User: The target is a hemerythrin-like domain-containing protein from Sphingomonas, and the binder is a nanobody.

Target: MFSKRYSNSQRVGFARLVEDHVHIESSISNLLNDLKEEPASPHDISVQLDALAIVIRKHLREESDVIQHTRLEILPDPWRETWVEGEAALLQLKADWSDFLDHWIENRIADDMSGFSAAASSILARLSDRVKTETECFYKTALSTGSIEY

Starting nanobody: EVQLLESGGGEVQPGGSLRLSCAASGFTVSTAAMSWYRQAPGKQREWVSTIFSYGIIVYAESVKGRFTISRDNAKNTLYLQMSSLRAEDTAVYYCAKAKGGGGPSRNTEESYYWGQGTLVTVKP

In silico complex, binder last:
């Protein structure tokens, strides 16, 4: 039986990642709302996309750092299985996100707002679902490794 | 190594049809955004259509309703079915794959792998 406690540094790292998830979800929600109502200009949408891309890139670097310093073999069994399958899905999502950003430059958004809205809704929902899943895994990890036991 | 090989170009009459193919190697077509571009004599390369890995398809306004992009994952091949062809569709058509690795800097020619192109000529 593992006596599993994450260090204070690791718990701060997970808490910060969860805070990033809240910010990312809020940014996604704002962008999607701007597409549903009287649409923001293609320029404003492009600026929002650039800002979101920066936030996501920073978050992925921080997430990688935190995960590299976590012993994966002490994660709960369902989380370990999800993590292995989730890594391949994350790599595909990162590639799809990069492809989305490369395509939807400002003038292409202006030329095809309907196509942009469909593509954006699809990729942003996948990003949101991934972020929610990671939040749940971080919370379950904290519960299983010592937060409840004390 | 990523390689893209276009074929299917040729001469057609106005109103005619052609199907272009792009055989891909070094990656799986279904995992990437795949695009067609074209370049008419004396003009800049122009985007035509994209199919994303997740199935969303987009077209340039000039080809909507006349061109259909598709892929055959078993053959690792991208297609462009062209119909109702016009003289202004005359161009060298290129298959393209995004390299990935994104960031705020988007849409440069160095962001893509390109094929050699296939010539489509629509007679006046």
């Amino acid at each position: 039986m593992f006596s599993k406690r994450y260090s204070n540094s690791q718990r701060v790292g997970f808490a910060r990642l969860v805070e990033d998830h809240v910010h990312i979800e809020s940014s996604i929600s704002n962008l999607l709302n701007d597409l549903k109502e009287e649409p923001a200009s293609p320029h404003d949408i492009s600026v929002q996309l650039d800002a979101l891309a920066i936030v996501i890139r920073k978050h992925l670097r921080e997430e990688s750092d935190v995960i590299q310093h976590t012993r994966l073999e002490i994660l709960p069994d369902p989380w370990r299985e999800t993590w292995v399958e989730g890594e391949a899905a994350l790599l595909q999502l990162k590639a799809d996100w990069s492809d989305f950003l490369d395509h939807w430059i400002e003038n292409r958004i202006a030329d095809d707002m309907s196509g942009f809205s469909a593509a954006a809704s699809s990729i942003l929902a996948r990003l949101s679902d991934r972020v929610k899943t990671e939040t749940e895994c971080f919370y379950k990890t904290a519960l299983s490794t010592g937060s409840i036991e004390y | 190594e990523v390689q893209l090989l276009e074929s299917g170009g040729g001469e057609v009459q106005p109103g005619g049809s052609l199907r272009l193919s792009c055989a891909a190697s070094g990656f799986t077509v279904s995992t990437a955004a795949m695009s067609w571009y074209r370049q008419a004599p004396g003009k800049q390369r122009e985007w035509v259509s994209t199919i994303f890995s997740y199935g969303i398809i987009v077209y340039a306004e000039s080809v909507k309703g006349r061109f259909t992009i598709s892929r055959d994952n078993a053959k690792n091949t991208l297609y462009l079915q062209m119909s109702s062809l016009r003289a202004e569709d005359t161009a060298v058509y290129y298959c393209a794959k995004a390299k990935g690795g994104g960031g705020p800097s988007r849409n440069t020619e160095e962001s893509y792998y390109w094929g050699q192109g296939t010539l489509v000529t629509v007679k006046p």

Where do they meet?

Advisor: At a mostly helical site. The nanobody's CDR1 meets target Q92 and D99, CDR2 covers target D96, H103, W104 and A119, and the framework touches target H103 and R108. In CDR3, R106 forms a salt bridge with target D50. Numbering is sequential along each chain, not by an antibody scheme. All structures and outcomes here are computed rather than measured, with each effect judged by scoring a predicted interface.

User: What does the first step, V58->W/Y112->D, do?

Advisor: It ranks far worse than the start. Binder V58 in CDR2 rests against target H103 and W104, while Y112 in CDR3 grazes target D102 and R108. The variant has no reliable pose, so its contacts cannot explain the loss.

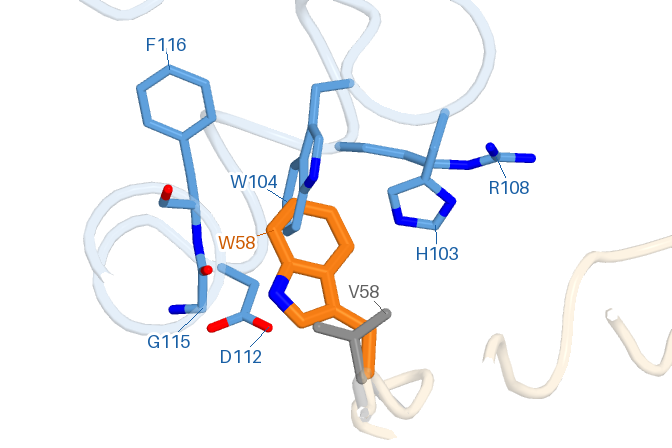
V58->W is overlaid on the earlier pose near target H103 and W104, with the old side chain gray, the new one orange and target residues blue. In every panel, a dashed line is a polar contact in that particular model; the discussion ignores those that don't recur across predictions.

User: And V58->H/P104->Y?

Advisor: Predicted binding is weaker. Along with the valine, this replaces CDR3's P104, which lies against target I54. Neither new ring can be placed confidently.

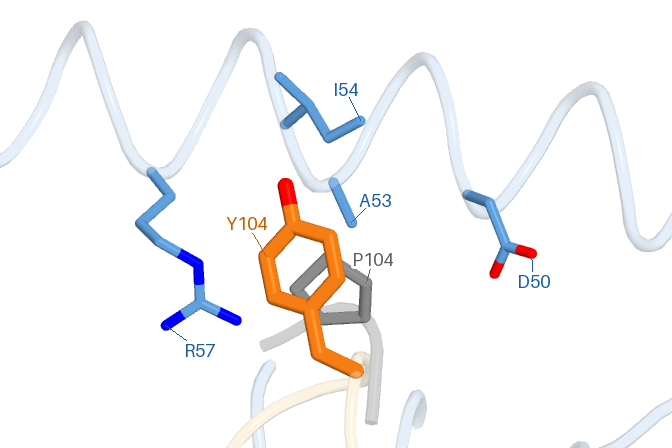
P104->Y is shown with target D50, A53, I54 and R57.

User: How about Y54->I/G100->D?

Advisor: That is a large predicted loss. Binder Y54 in CDR2 leans on target D96, and G100 in CDR3 brushes target S98. Aspartate may be unwelcome near this acidic helix, but without a dependable pose that is a guess.

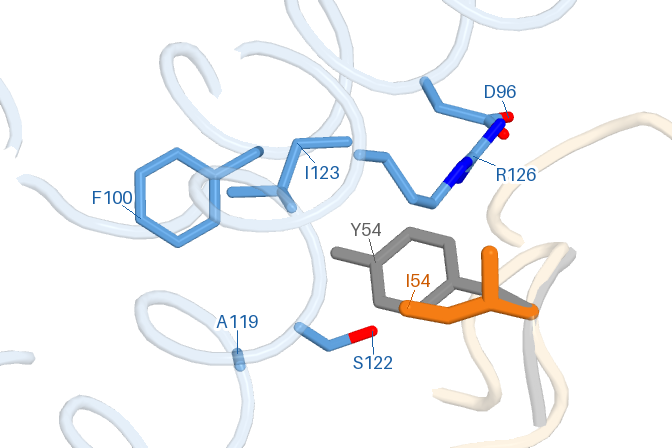
Y54->I is overlaid on the earlier pose near target D96, A119 and S122.

User: What happens with V58->R/G103->A?

Advisor: It is far inferior by the score, so the start remains the best design so far. Arginine puts a long, charged chain where valine meets two target rings, and alanine restricts a flexible CDR3 position skimming target R57 and L101. The pose is too uncertain to implicate either.

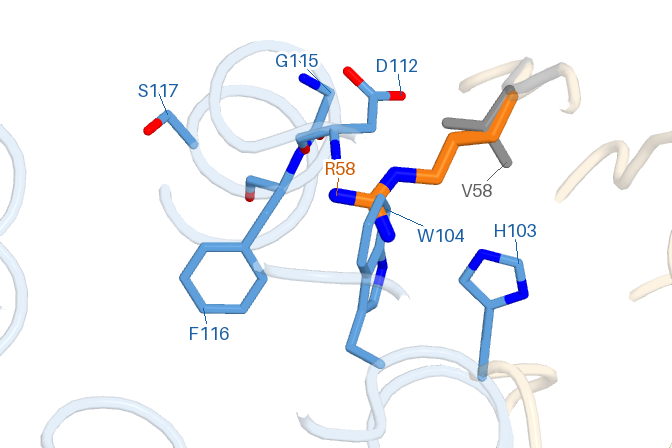
V58->R is overlaid on the earlier pose near target H103, W104 and D112.

User: And G101->I/P104->R?

Advisor: Predicted binding is much stronger, making this the best design so far. Where proline touched target I54, binder R104 forms a salt bridge with target D50, hydrogen bonds to the target's S46 side chain and S46 and W104 backbones, and lies along target L49, L101 and I105. Arginine seems suited here, with a hydrocarbon stem for the nonpolar residues and a charged tip for the oxygens. Binder R106 gives up its own bridge to that aspartate.

Meanwhile, the backbone at binder position 101 switches from target S98 to D102, and the backbones of binder G102 and G103 bond there too. Either mutation could contribute to this rearrangement.

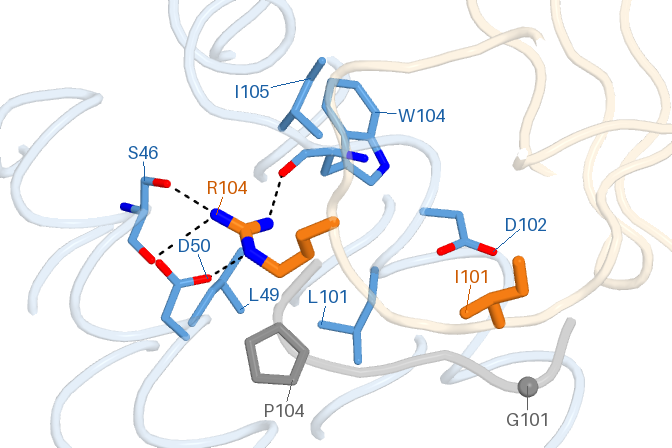
P104->R and G101->I appear with target S46, D50, L101 and D102, the old binder overlaid on the new pose.

User: From there, what does I101->T/G103->K do?

Advisor: It ranks better, and both mutations carry forward. Both positions keep their backbone hydrogen bonds to target D102, while threonine's hydroxyl and the backbone of binder R104 each add a bond to it. Fuller bonding around this carboxylate plausibly explains the gain, despite R104 losing some packing against target D50.

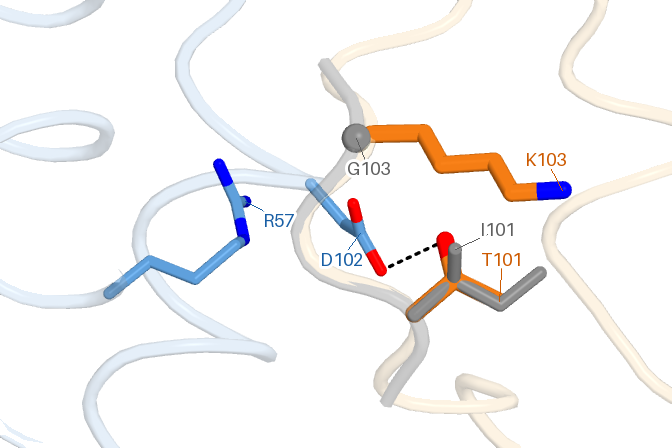
I101->T and G103->K are shown with target R57 and D102.

User: What about F52->Q/G102->N?

Advisor: The pair is predicted to destabilize the complex greatly. Binder F52 in CDR2 sits against target H103, and binder G102 bonds through its backbone to target D102. Losing aromatic packing or glycine's flexibility could matter, but no trustworthy pose emerges.

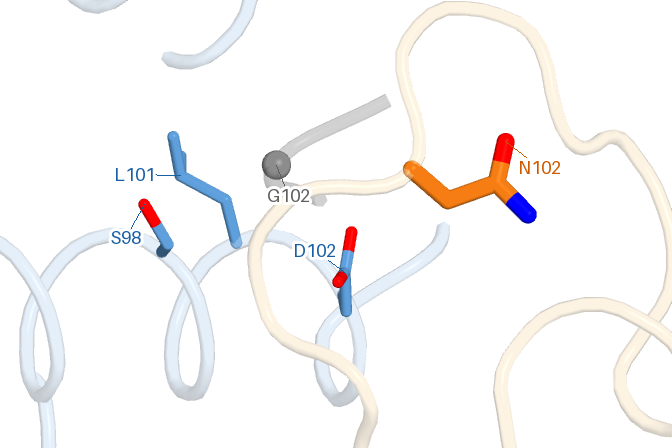
G102->N is overlaid on the earlier pose near target S98, L101 and D102.

User: And Y54->F/R104->L?

Advisor: This step ranks far worse. Phenylalanine keeps tyrosine's contact with target D96 and adds target A119 and S122. Leucine touches target D50 and L101 but loses arginine's salt bridge and hydrogen bonds, which looks the likelier cause.

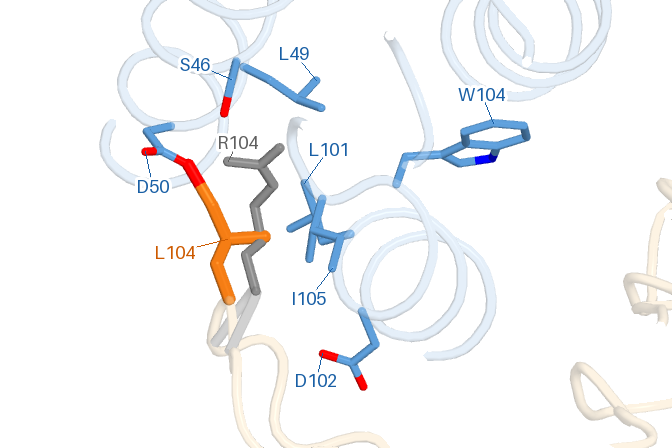
R104->L is shown with target S46, D50 and L101.

User: How does F52->V/T101->K fare?

Advisor: Predicted binding is much weaker. The binder loses both the ring against target H103 and the hydroxyl bonded to target D102. Lysine could in principle pair with aspartate, but there is no reliable pose to show it.

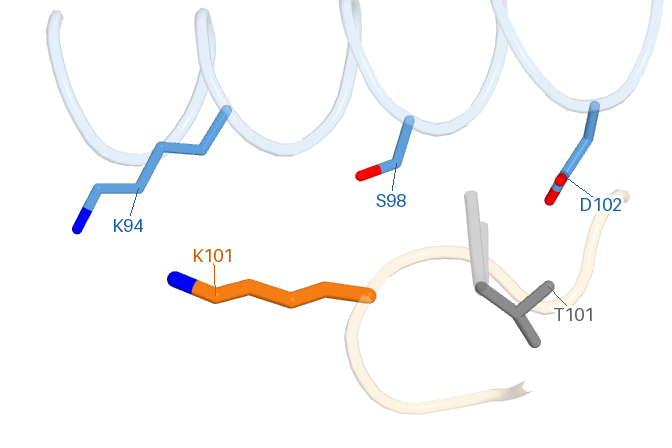
T101->K is overlaid on the earlier pose near target K94, S98 and D102.

User: What about V58->L/K103->R?

Advisor: It is inferior by the score. Leucine extends valine's contact with target W104 to H103 and G115, and binder Y112 gains a hydrogen bond to target R108. However, binder positions 103 and 104 lose their backbone bonds to target D102, and framework W47 leaves target R108. Those losses may outweigh the additions.

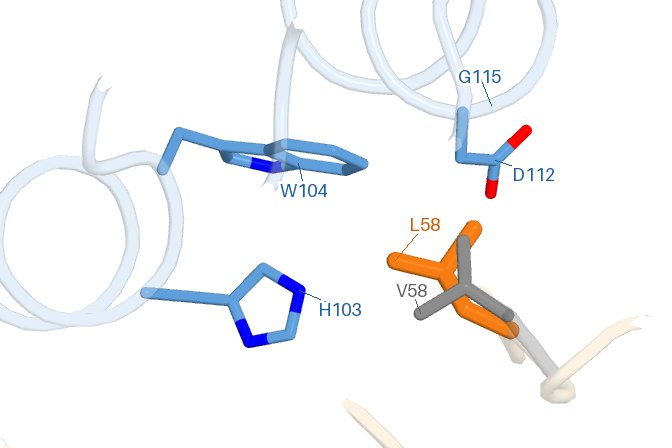
V58->L is shown with target H103, W104 and G115.

User: And Y54->K/R104->M?

Advisor: A large predicted loss follows. Lysine replaces the ring against target D96, and uncharged methionine cannot reproduce arginine's bridge to target D50. With the pose unresolved, both are only possible causes.

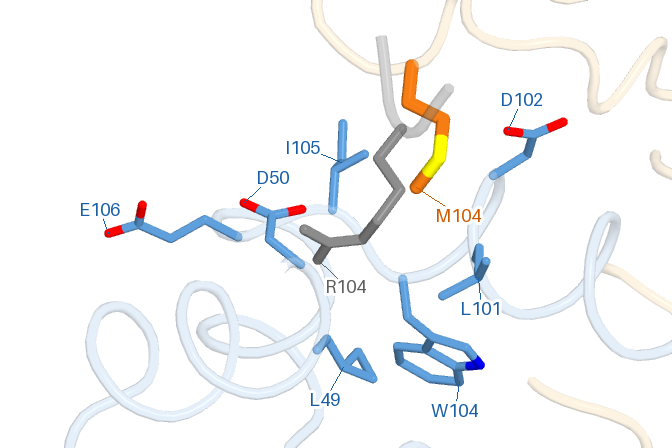
R104->M is overlaid on the earlier pose near target L49, D50 and L101.

User: What does R104->Y/Y112->I do?

Advisor: It ranks far worse. The new tyrosine lies against target A53, R57 and L101, without arginine's polar bonds. Binder position 112 goes from grazing target H103 and R108 to no consistent contact. The binder's T101 side chain and K103 backbone also release target D102, suggesting a disturbance along the loop.

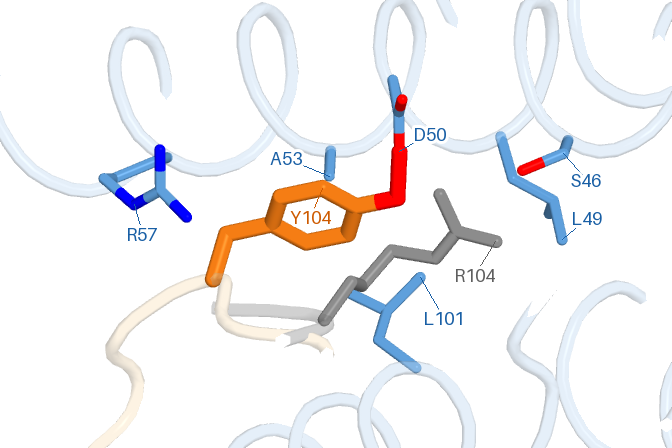
R104->Y appears with target D50, A53, R57 and L101, the old binder overlaid on the new pose.

User: How about Y54->L/Y59->N?

Advisor: This CDR2 pair is predicted to destabilize the complex. Leucine touches target R126 instead of D96, and asparagine loses tyrosine's faint contact with target D112. Although binder V58 regains target H103, binder I56 leaves target A119 and the R104 backbone releases target D102. A ring at binder position 54 may seat CDR2 better.

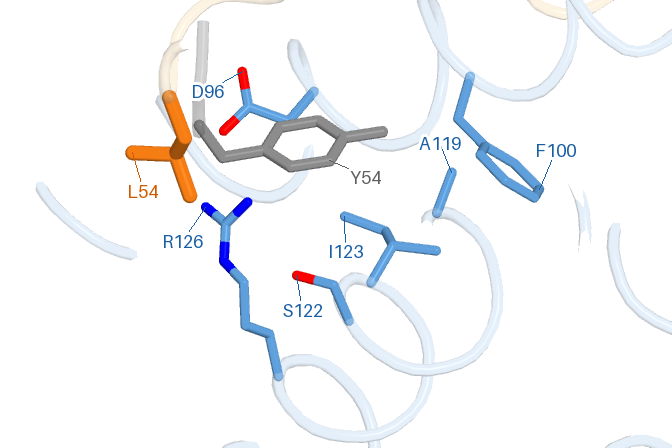
Y54->L is shown with target D96, A119 and R126.

User: And Y54->F/A98->S?

Advisor: It is superior by the score and becomes the best design so far. Phenylalanine keeps target D96 and also reaches target A119, S122 and I123, perhaps fitting this partly nonpolar patch better without a hydroxyl. In CDR3, where alanine only brushed target D99, serine hydrogen bonds to target D99 and D102. Binder V58 also picks up target G115. Neither mutation's share is isolated.

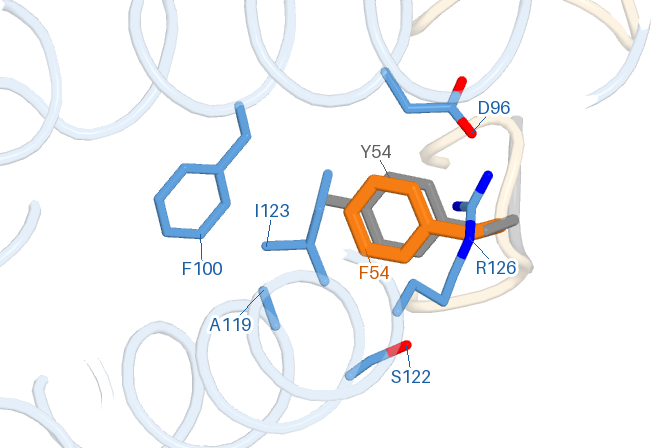
Y54->F is shown with target D96, A119, S122 and I123.

User: What happens with S98->A/R104->Y?

Advisor: Predicted binding is far weaker. Alanine gives up serine's bonds to target D99 and D102, while tyrosine trades arginine's network around target S46 and D50 for contact with target R57. Both losses may count.

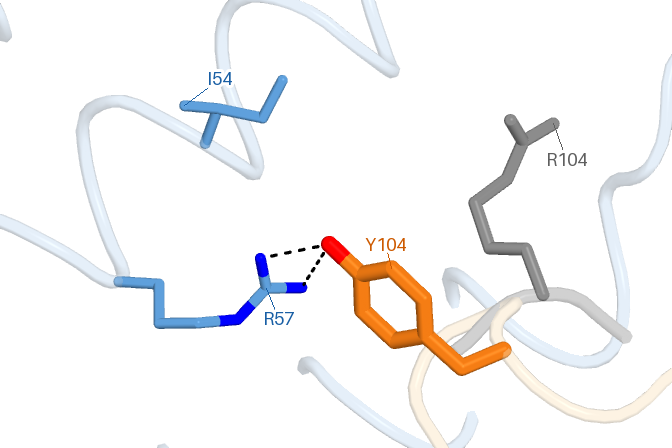
R104->Y appears with target I54 and R57, the old binder overlaid on the new pose.

User: Which design ranks best overall?

Advisor: The one carrying Y54->F/A98->S/G101->T/G103->K/P104->R. It ranks far better than the start, and its interface is confidently predicted.

Its sequence: EVQLLESGGGEVQPGGSLRLSCAASGFTVSTAAMSWYRQAPGKQREWVSTIFSFGIIVYAESVKGRFTISRDNAKNTLYLQMSSLRAEDTAVYYCAKSKGTGKRSRNTEESYYWGQGTLVTVKP

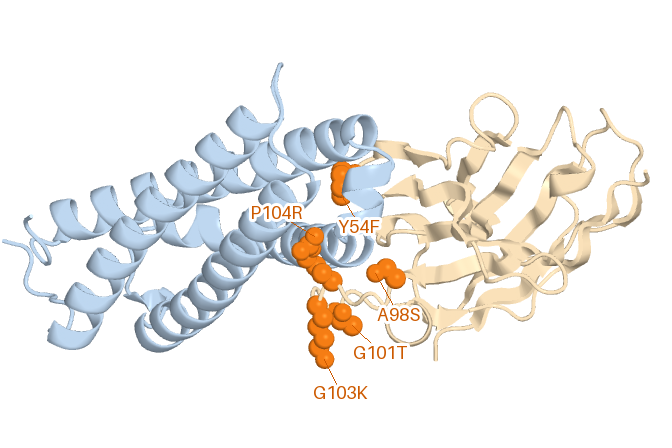
The whole final complex shows the target pale blue, the binder pale orange and side chains that differ from the start as orange spheres.

User: What does this target want from a binder?

Advisor: The predictions favor arginine at binder position 104, reaching target S46 and D50, and a CDR3 that surrounds target D102 with hydrogen bonds, from backbone positions 100 to 103 and small hydroxyl side chains at 98 and 101. In CDR2, they favor phenylalanine at 52 against target H103 and W104, phenylalanine at 54 against target D96, A119, S122 and I123, and compact valine at 58.

They disfavor leucine, methionine or tyrosine in place of binder R104, nonaromatic residues at 52 or 54, and larger ones at 58. Because every step pairs two mutations, these preferences for single positions remain inferences.